Tuning a minibinder against a chorismate mutase domain

The target was a chorismate mutase domain-containing protein from Armatimonadota, possibly just one domain of it, and the binder was a 75-residue minibinder. All structures and binding outcomes here were computed, not measured in an assay.

Target sequence: MTRLGHLLTLFAALGLLAATLSAQPDPNAAKSTEIELKARKLDLLNHLLPLLLKKDQINAILSGIEQCRAKEKEIETREANEMRAFETRIDQAIEAGIDKGAIPPVELLKELNTLFRGFAMRRVAVRAENAEKLVEVLKSKLDSGQQAAASNSVDVKTWDSRLDPEKMELDEKLTVFVQAILLDRATYDVLIKMAAKAG

Starting design: MKKERLKKLLISAADNDEDVDKALESFKNERDRILFLILIKSIKANGITSEVIDENGDEDVEYIVEQFGFEFIDE

Co-folded model of the target and the binder:
């Protein structure tokens, strides 16, 4: 590693904050990714526009999504703090391995494995809570016609072929709508733009 | 116990799609079946295996049962 390598790392970190909005390392792969995102947004509009949402309803849904993302970020922050507790031990084990051929301590590897497995399970629980939160927002903020439109917007069999829409009630169909549409990463940006034009 | 029942169903379904269908038969109502599908899809999306659920899942499965409840056909 040269001093130039360290400077590039520092500039990459600063540029990463700015570039998270627009970085495109391979023009053809980046263009394909951009078009796929636009196509996904078009599909999301196909599910969202027929609901005829008012601006205040869109803002309520956005607030619910923001709360879900804040919960996910809270978990990520806890995970980062737990990982930071291991950083010195990891660095020392890497250094000993490279410099002296020391095999990493089994205890450290077991502790890290337990840690990362715990992170994965915690995210499952949070995902389930976030879905319920958004269903509650839809039920409290949309009228009955809008709820019916949302519940019929997604073919539940495309979300999971085991589902039979004739055996499902409104809340269950809304849950699938939340999972398939509202929890999509691209939905927030679409709803922001819809809210700006609502009137 | 509901935690142990849900945990066993998640373990049985985590690695194998055919076992999801069988696990769904244990739930009394459609709300719980859909919630189980949400859990199992999230488990698979996060790369969680049946071993991870068995060894590391107790606290989170207990939390899920407490937050959502579940009604099983038997017991």
């Amino acid at each position: 590693m040269t001093r130039l390598g360290h400077l590039l790392t520092l500039f990459a970190a600063l540029g990463l904050l700015a570039a998270t909005l627009s970085a495109q390392p391979d023009p053809n792969a980046a263009k394909s990714t951009e078009i796929e995102l636009k196509a996904r947004k078009l599909d999301l509009l196909n599910h969202l526009l027929p609901l005829l949402l008012k601006k205040d309803q869109i803002n309520a849904i956005l607030s619910g999504i923001e709360q879900c993302r804040a919960k996910e970020k809270e978990i990520e922050t806890r995970e980062a703090n737990e990982m930071r507790a291991f950083e010195t031990r990891i660095d020392q084990a890497i250094e000993a391995g490279i410099d002296k051929g020391a095999i990493p301590p089994v205890e450290l590897l077991k502790e890290l494995n337990t840690l990362f497995r715990g992170f994965a399970m915690r995210r499952v629980a949070v995902r389930a809570e976030n879905a319920e939160k958004l269903v509650e927002v839809l039920k409290s903020k949309l009228d009955s016609g809008q709820q019916a439109a949302a519940s019929n917007s997604v073919d539940v069999k495309t979300w999971d072929s085991r589902l039979d829409p004739e055996k499902m009630e409104l809340d269950e169909k809304l849950t699938v709508f939340v999972q398939a549409i509202l929890l999509d990463r691209a939905t927030y940006d679409v709803l922001i733009k819809m809210a700006a034009k609502a009137g | 116990m509901k935690k142990e029942r849900l945990k066993k169903l998640l373990i049985s379904a985590a690695d194998n799609d055919e076992d999801v269908d069988k696990a769904l038969e244990s739930f009394k109502n459609e709300r719980d079946r859909i919630l189980f599908l949400i859990l199992i899809k999230s488990i698979k999306a996060n790369g969680i295996t049946s071993e991870v659920i068995d060894e590391n899942g107790d606290e989170d499965v207990e939390y899920i049962v407490e937050q959502f409840g579940f009604e099983f056909i038997d017991e």

The binder began with three helices against the target. Its second helix met the target's Arg162, its third ran past Glu172, Trp159 and Val124, and its fourth followed the target helix from Arg117 to Glu132. Each candidate was made from the best design so far, the template, and compared with it. Below, changed residues are always the binder's, and the partners they touch are the target's.

The first candidate changed leucine 39 to valine and aspartate 60 to serine. Leu39 had grazed Val124 and Ala128, while Asp60 lay against Met121 and Arg122. Basically, the pair pushed predicted binding downward. Val39 rested on Val124, and Ser60 hydrogen-bonded to the backbone of Met121 and Arg122, so the new contacts did not explain the decline.

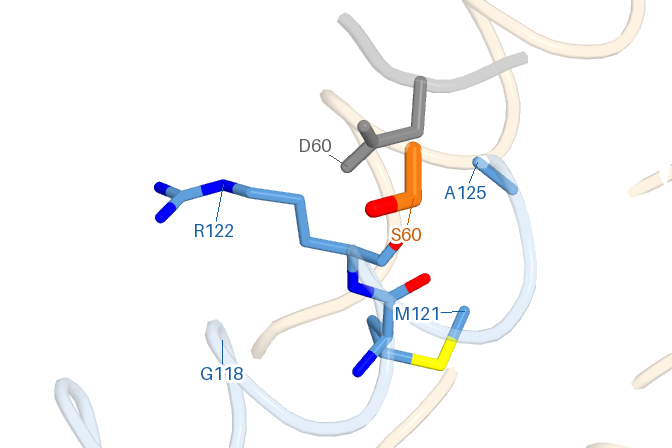
Aspartate 60 to serine near Met121 and Arg122, with the old side chain gray, the new one orange and target residues blue. Here and below, any dashes link polar atoms that lie close in one sampled model; the description keeps to bonds found in a majority of the models.

Next came arginine 31 to glutamine, leucine 37 to lysine, lysine 41 to leucine and aspartate 60 to phenylalanine. Arg31 had a backbone hydrogen bond with Glu172, Leu37 touched Trp159, Asp160 and Leu163, and Lys41 bonded to Trp159's backbone and Asp160's charge. This variant was predicted to be strongly affinity-lowering. It could not be placed reliably, perhaps because it both charged a greasy contact and removed a salt bridge.

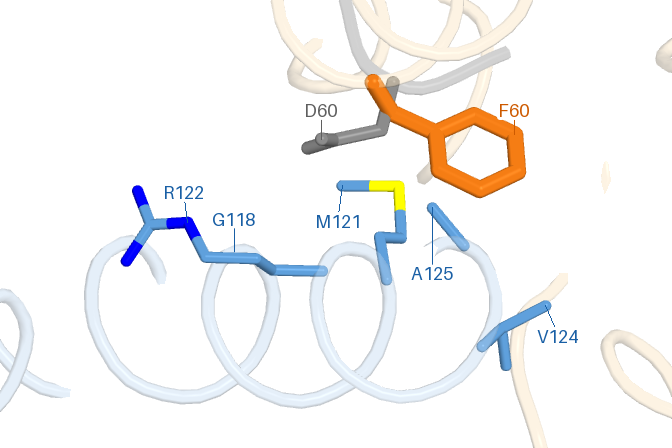
Aspartate 60 to phenylalanine, beside Met121, Arg122 and Ala125.

Another candidate changed aspartate 17 to alanine, leucine 39 to glutamate, lysine 41 to glycine and aspartate 60 to leucine. Asp17 had formed a salt bridge with Arg162, as Lys41 had with Asp160. With these changes introduced, the model showed much looser binding. No dependable arrangement emerged. Lost charge pairs or a flexible glycine within a helix could have been responsible.

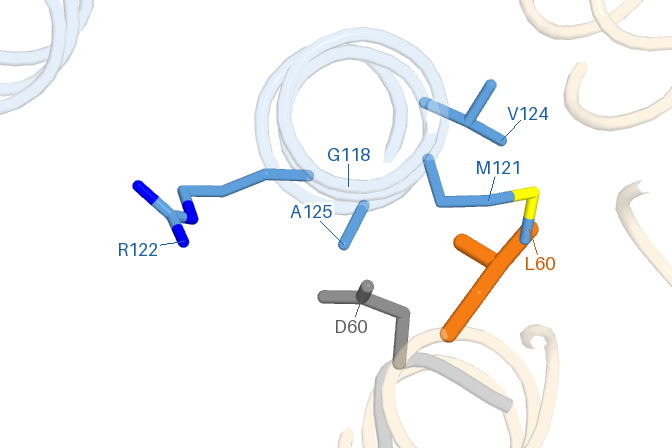
Aspartate 60 to leucine near Met121 and Arg122, overlaid on the template's pose.

Then came leucine 35 to aspartate, serine 42 to glutamine, glutamate 55 to leucine and phenylalanine 68 to proline. Leu35 had no lasting partner, Ser42 touched Val124, Glu55 paired with Arg117, and Phe68 covered Ala128, Glu129 and Glu132. For this variant, predicted affinity declined sharply. Its position on the target was uncertain. Proline tends to break helices, though any of the changes might have contributed.

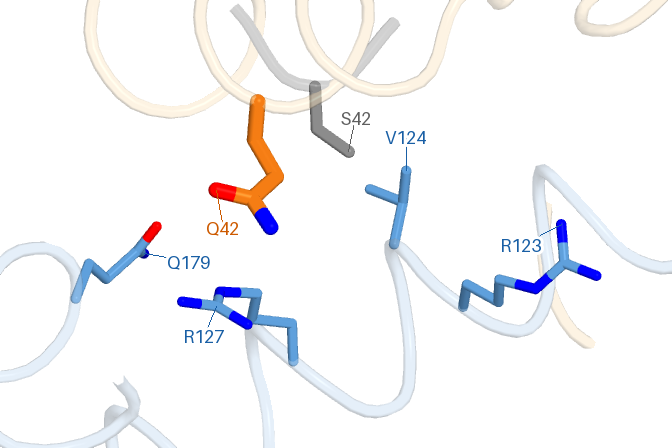
Serine 42 to glutamine, among Arg123, Val124, Arg127 and Gln179.

The following candidate changed leucine 39, at the edge of Val124 and Ala128, to tyrosine, and aspartate 60, beside Met121 and Arg122, to glutamate. Basically, this pushed computed binding far downward. Tyr39 leaned on Ala128 and Glu60 gained a salt bridge with Arg122, but the binder's Leu37 left Trp159 and its Asn56 lost a hydrogen bond to Arg117. The larger side chains may have nudged the binder out of place.

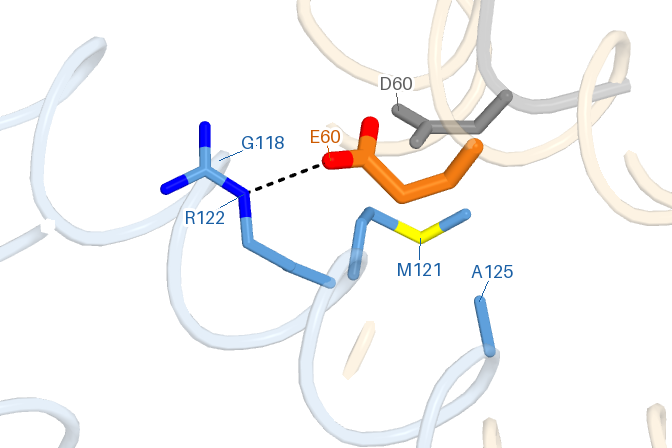
Aspartate 60 to glutamate, with Met121, Arg122 and Ala125.

Serine 42 to alanine came with asparagine 46 to leucine. Ser42 had sat on Val124, and Asn46 had only brushed Arg123 and Val124. The variant was predicted to be affinity-enhancing and became the template. Ala42 touched Val124 and Arg127, Leu46 lay along Arg123 and Arg127, and the binder's Arg31 gained a salt bridge with Glu132. Both new residues favor helices, and arginine's hydrocarbon stem can make a good surface for leucine.

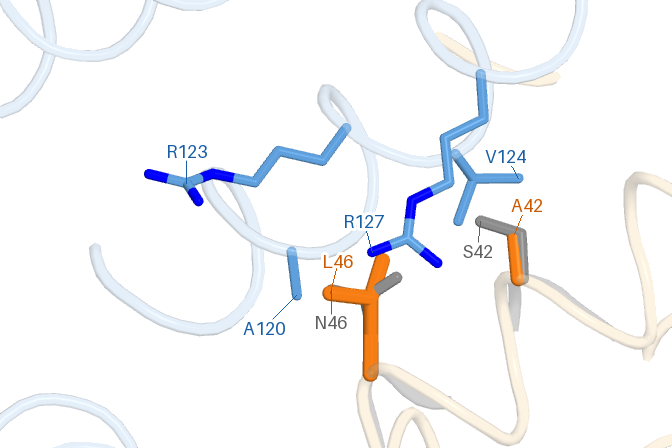
Serine 42 to alanine and asparagine 46 to leucine, facing Arg123, Val124 and Arg127.

Next were glutamate 30 to isoleucine and glycine 57 to phenylalanine. Glu30 had rested against Glu172, and Gly57 had scarcely reached Met121. Introducing them gave much looser modelled binding. Ile30 touched Lys167, Met168 and Glu172, and Phe57 met Arg117, but the binder's Ala42, Leu46 and Ile48 lost Arg127, Arg123 and Met121 respectively. A ring in place of glycine may have forced a shift.

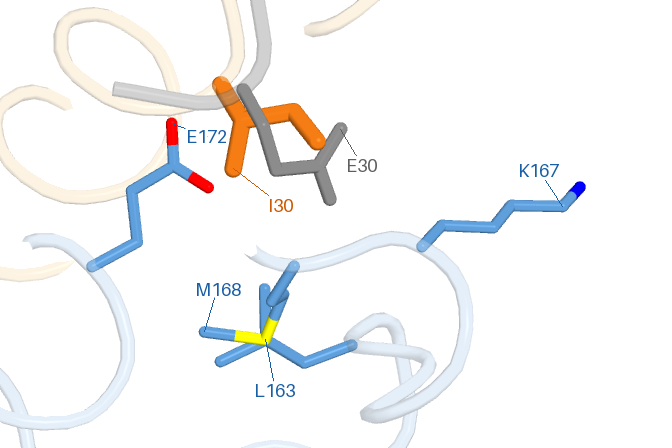
Glutamate 30 to isoleucine, near Lys167, Met168 and Glu172.

Another pair changed leucine 37 to isoleucine and isoleucine 43 to valine. Leu37 had fitted against Trp159, Asp160 and Leu163, and Ile43 against Val124. For this variant, predicted affinity fell steeply. Val43 kept Val124, but Ile37 traded Trp159 for Arg162, and the binder's Leu24 lost Arg162. Isoleucine branches closer to the backbone than leucine, which may suit this spot poorly.

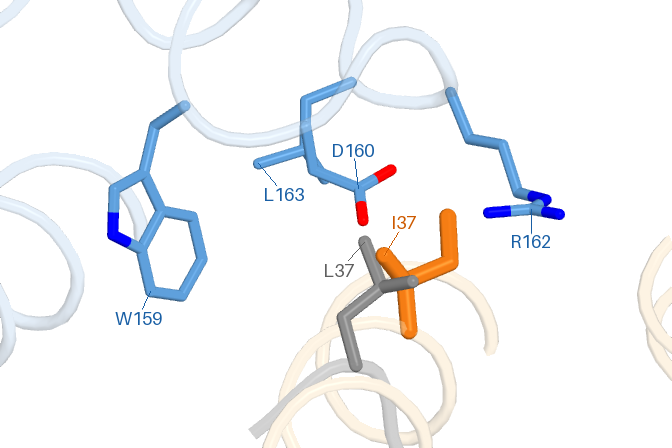
Leucine 37 to isoleucine, among Trp159, Asp160, Arg162 and Leu163.

Leucine 35 to methionine was paired with tyrosine 63 to threonine. Leu35 had skimmed Ala128 and Glu132, while Tyr63 lay on Ala125 and hydrogen-bonded to Glu129. Basically, predicted binding went nowhere, and the template stayed. Met35 settled onto Ala128 and Glu132, Thr63 lost steady contact, and the binder's Gln67 moved onto Glu129. Gains and losses may have cancelled.

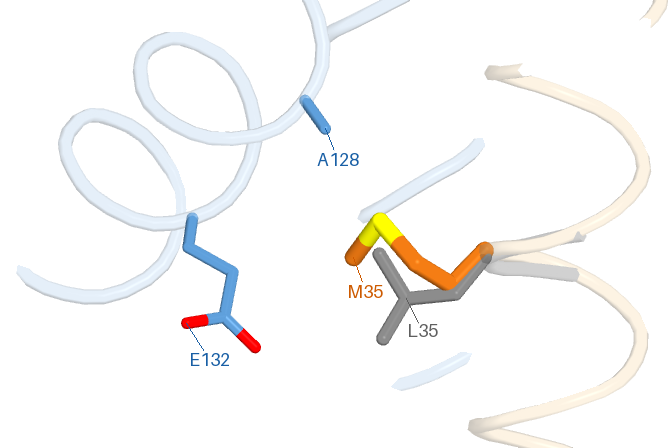
Leucine 35 to methionine, next to Ala128 and Glu132.

The next candidate changed lysine 41 to alanine, glutamate 55 to glutamine, tyrosine 63 to histidine and isoleucine 64 to leucine. The old residues had engaged Trp159 and Asp160, Arg117, Glu129 and Ala125, in that order. The variant was computed to be strongly affinity-lowering. His63 and Leu64 kept Glu129 and Ala125, but Ala41 had no steady partner and Gln55 hardly reached Arg117. The binder's Glu51 also lost its salt bridge there, making missing charge pairs the likeliest cause.

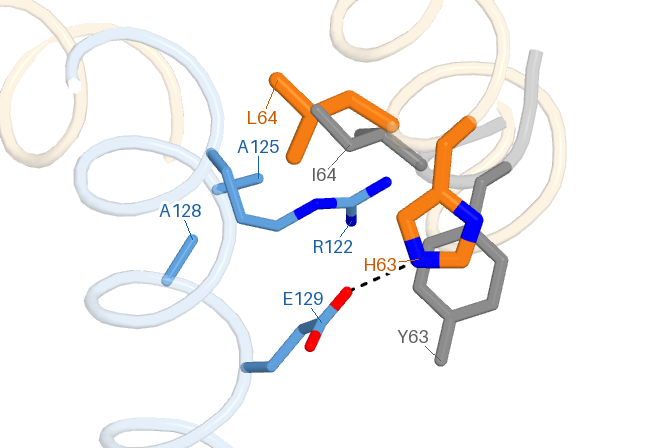
Tyrosine 63 to histidine and isoleucine 64 to leucine, near Ala125 and Glu129.

Then came leucine 39 to isoleucine, aspartate 60 to alanine, tyrosine 63 to arginine and glutamine 67 to lysine. Leu39 had touched Val124, Asp60 Met121 and Arg122, and Tyr63 Ala125 and Glu129, which Gln67 also grazed. Introducing these gave tighter predicted binding and a new template. Arg63 formed a salt bridge with Glu129 despite the target's nearby Lys71, and Ala60 and the binder's Ile53 met Met121. Ile39 and Lys67 made only light contact. Positive charge probably suited the acidic Glu129 and Glu132, though no change was tested alone.

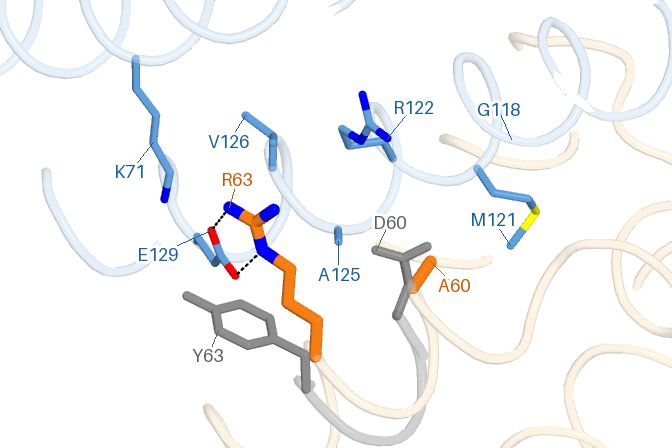
Tyrosine 63 to arginine and aspartate 60 to alanine, with Lys71, Met121, Ala125 and Glu129.

Aspartate 17 to glutamate came with valine 52 to threonine. In this template Asp17 held Arg162 only through a backbone hydrogen bond, and Val52 lay on Arg117 and Met121. For this variant, predicted affinity improved, and it became the template. Glu17 made a salt bridge with Arg162, while Thr52 kept valine's contacts and hydrogen-bonded to Arg117. Glutamate's reach, threonine's hydroxyl or both may have helped.

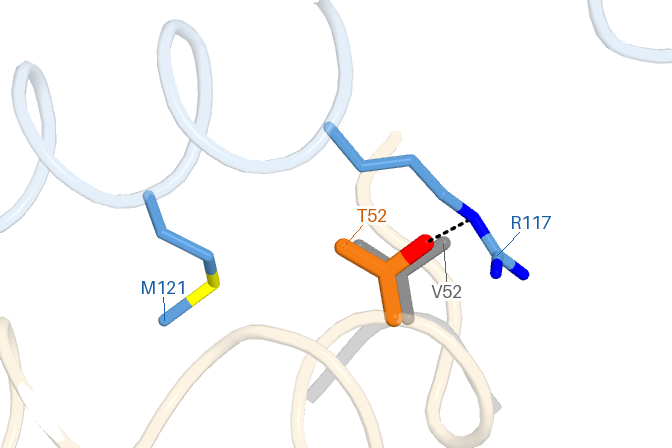
Valine 52 to threonine, against Arg117 and Met121.

Next were isoleucine 43, which touched Val124, to valine, and threonine 52, bonded to Arg117, to tryptophan. Basically, these drove modelled binding far downward. Val43 added Met121 and Trp52 spread over Arg117, Gly118 and Met121, but threonine's hydrogen bond vanished, as did the binder's Glu55 salt bridge with Arg117. The large ring may have crowded that arginine's partners.

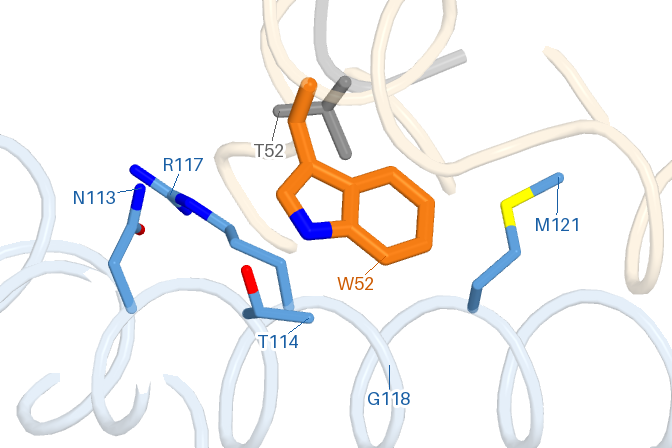
Threonine 52 to tryptophan, beside Arg117, Gly118 and Met121.

Another candidate changed valine 20 to aspartate, leucine 37 to isoleucine, threonine 52 to tyrosine and lysine 67 to tyrosine. Val20 had touched Arg162, Leu37 the Trp159 patch and Thr52 Arg117, while Lys67 now paired with Glu132. This variant was predicted to be strongly affinity-lowering. Asp20 formed a salt bridge with Arg162, but the binder's Glu17 and Asp21 lost theirs. Ile37 again left Trp159, Tyr52 bonded to Gly118's backbone instead of Arg117, and Tyr67 could not keep the charge pair. The new contacts apparently cost more than they added.

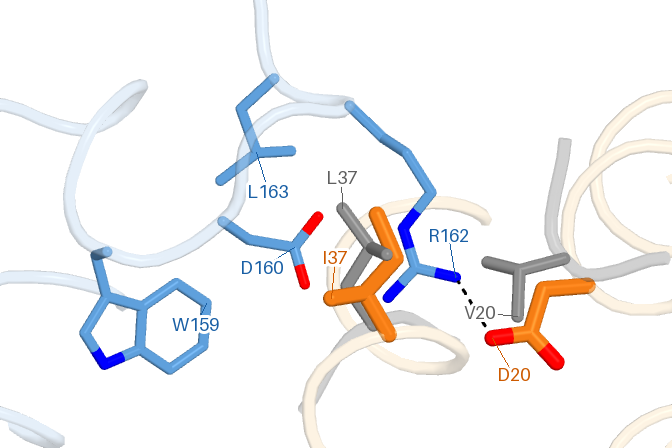
Leucine 37 to isoleucine and valine 20 to aspartate, around Trp159, Asp160, Arg162 and Leu163.

Arginine 31 to valine was combined with glutamate 55 to lysine. Arg31 had its backbone hydrogen bond with Glu172, and Glu55 its salt bridge with Arg117. Introducing them gave much looser predicted binding. The model found no trustworthy placement, plausibly because Lys55 would repel Arg117, although losing Arg31 may also have mattered.

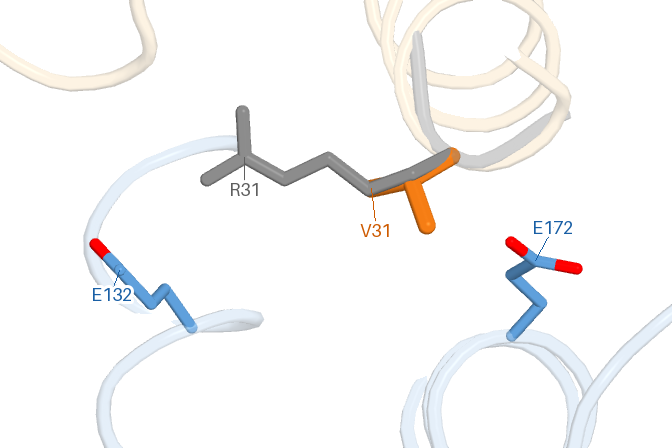
Arginine 31 to valine near Glu132 and Glu172, overlaid on the template's pose.

Alanine 42 to asparagine came with threonine 52 to valine. Ala42 had rested on Val124, and Thr52 on Arg117 and Met121. For this variant, computed affinity held steady, and the template stayed. Asn42 touched Arg127 and hydrogen-bonded to Gln179, perhaps offsetting the hydrogen bonds to Arg117 lost at binder positions 52 and 56.

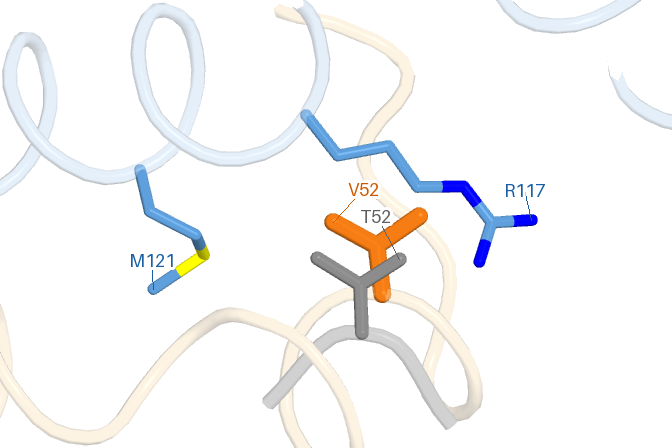
Threonine 52 to valine, with Arg117 and Met121.

The best design was therefore the template carrying Glu17, Ile39, Ala42, Leu46, Thr52, Ala60, Arg63 and Lys67. It was predicted to bind far better than the start, with a confidently modelled interface.

Final design: MKKERLKKLLISAADNEEDVDKALESFKNERDRILFLIIIKAIKALGITSETIDENGDEAVERIVEKFGFEFIDE

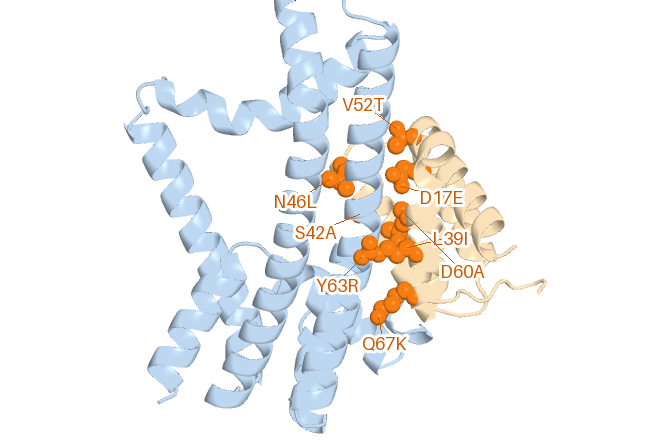
The final complex, with the target pale blue, the binder pale orange and the changed side chains as orange spheres.

The predictions favored matching this target's charges: acidic binder residues at 17 and 21 for Arg162 and at 55 for Arg117, Lys41 for Asp160, and basic residues at 63 and 67 for Glu129 and Glu132. Between these, they favored nonpolar contacts, with Leu37 on Trp159, Ile39 and Ile43 on Val124, Leu46 along Arg127, and a small alanine at 60 on Met121. Position 42 accommodated alanine or asparagine, and position 52 threonine or valine.

Candidates fared poorly in the predictions when they replaced Arg31, Leu37, Lys41, Ile43 or Glu55, put rings at 39, 52 or 57, or enlarged residue 60. Since changes always came in groups, these are patterns to be wary of rather than isolated effects.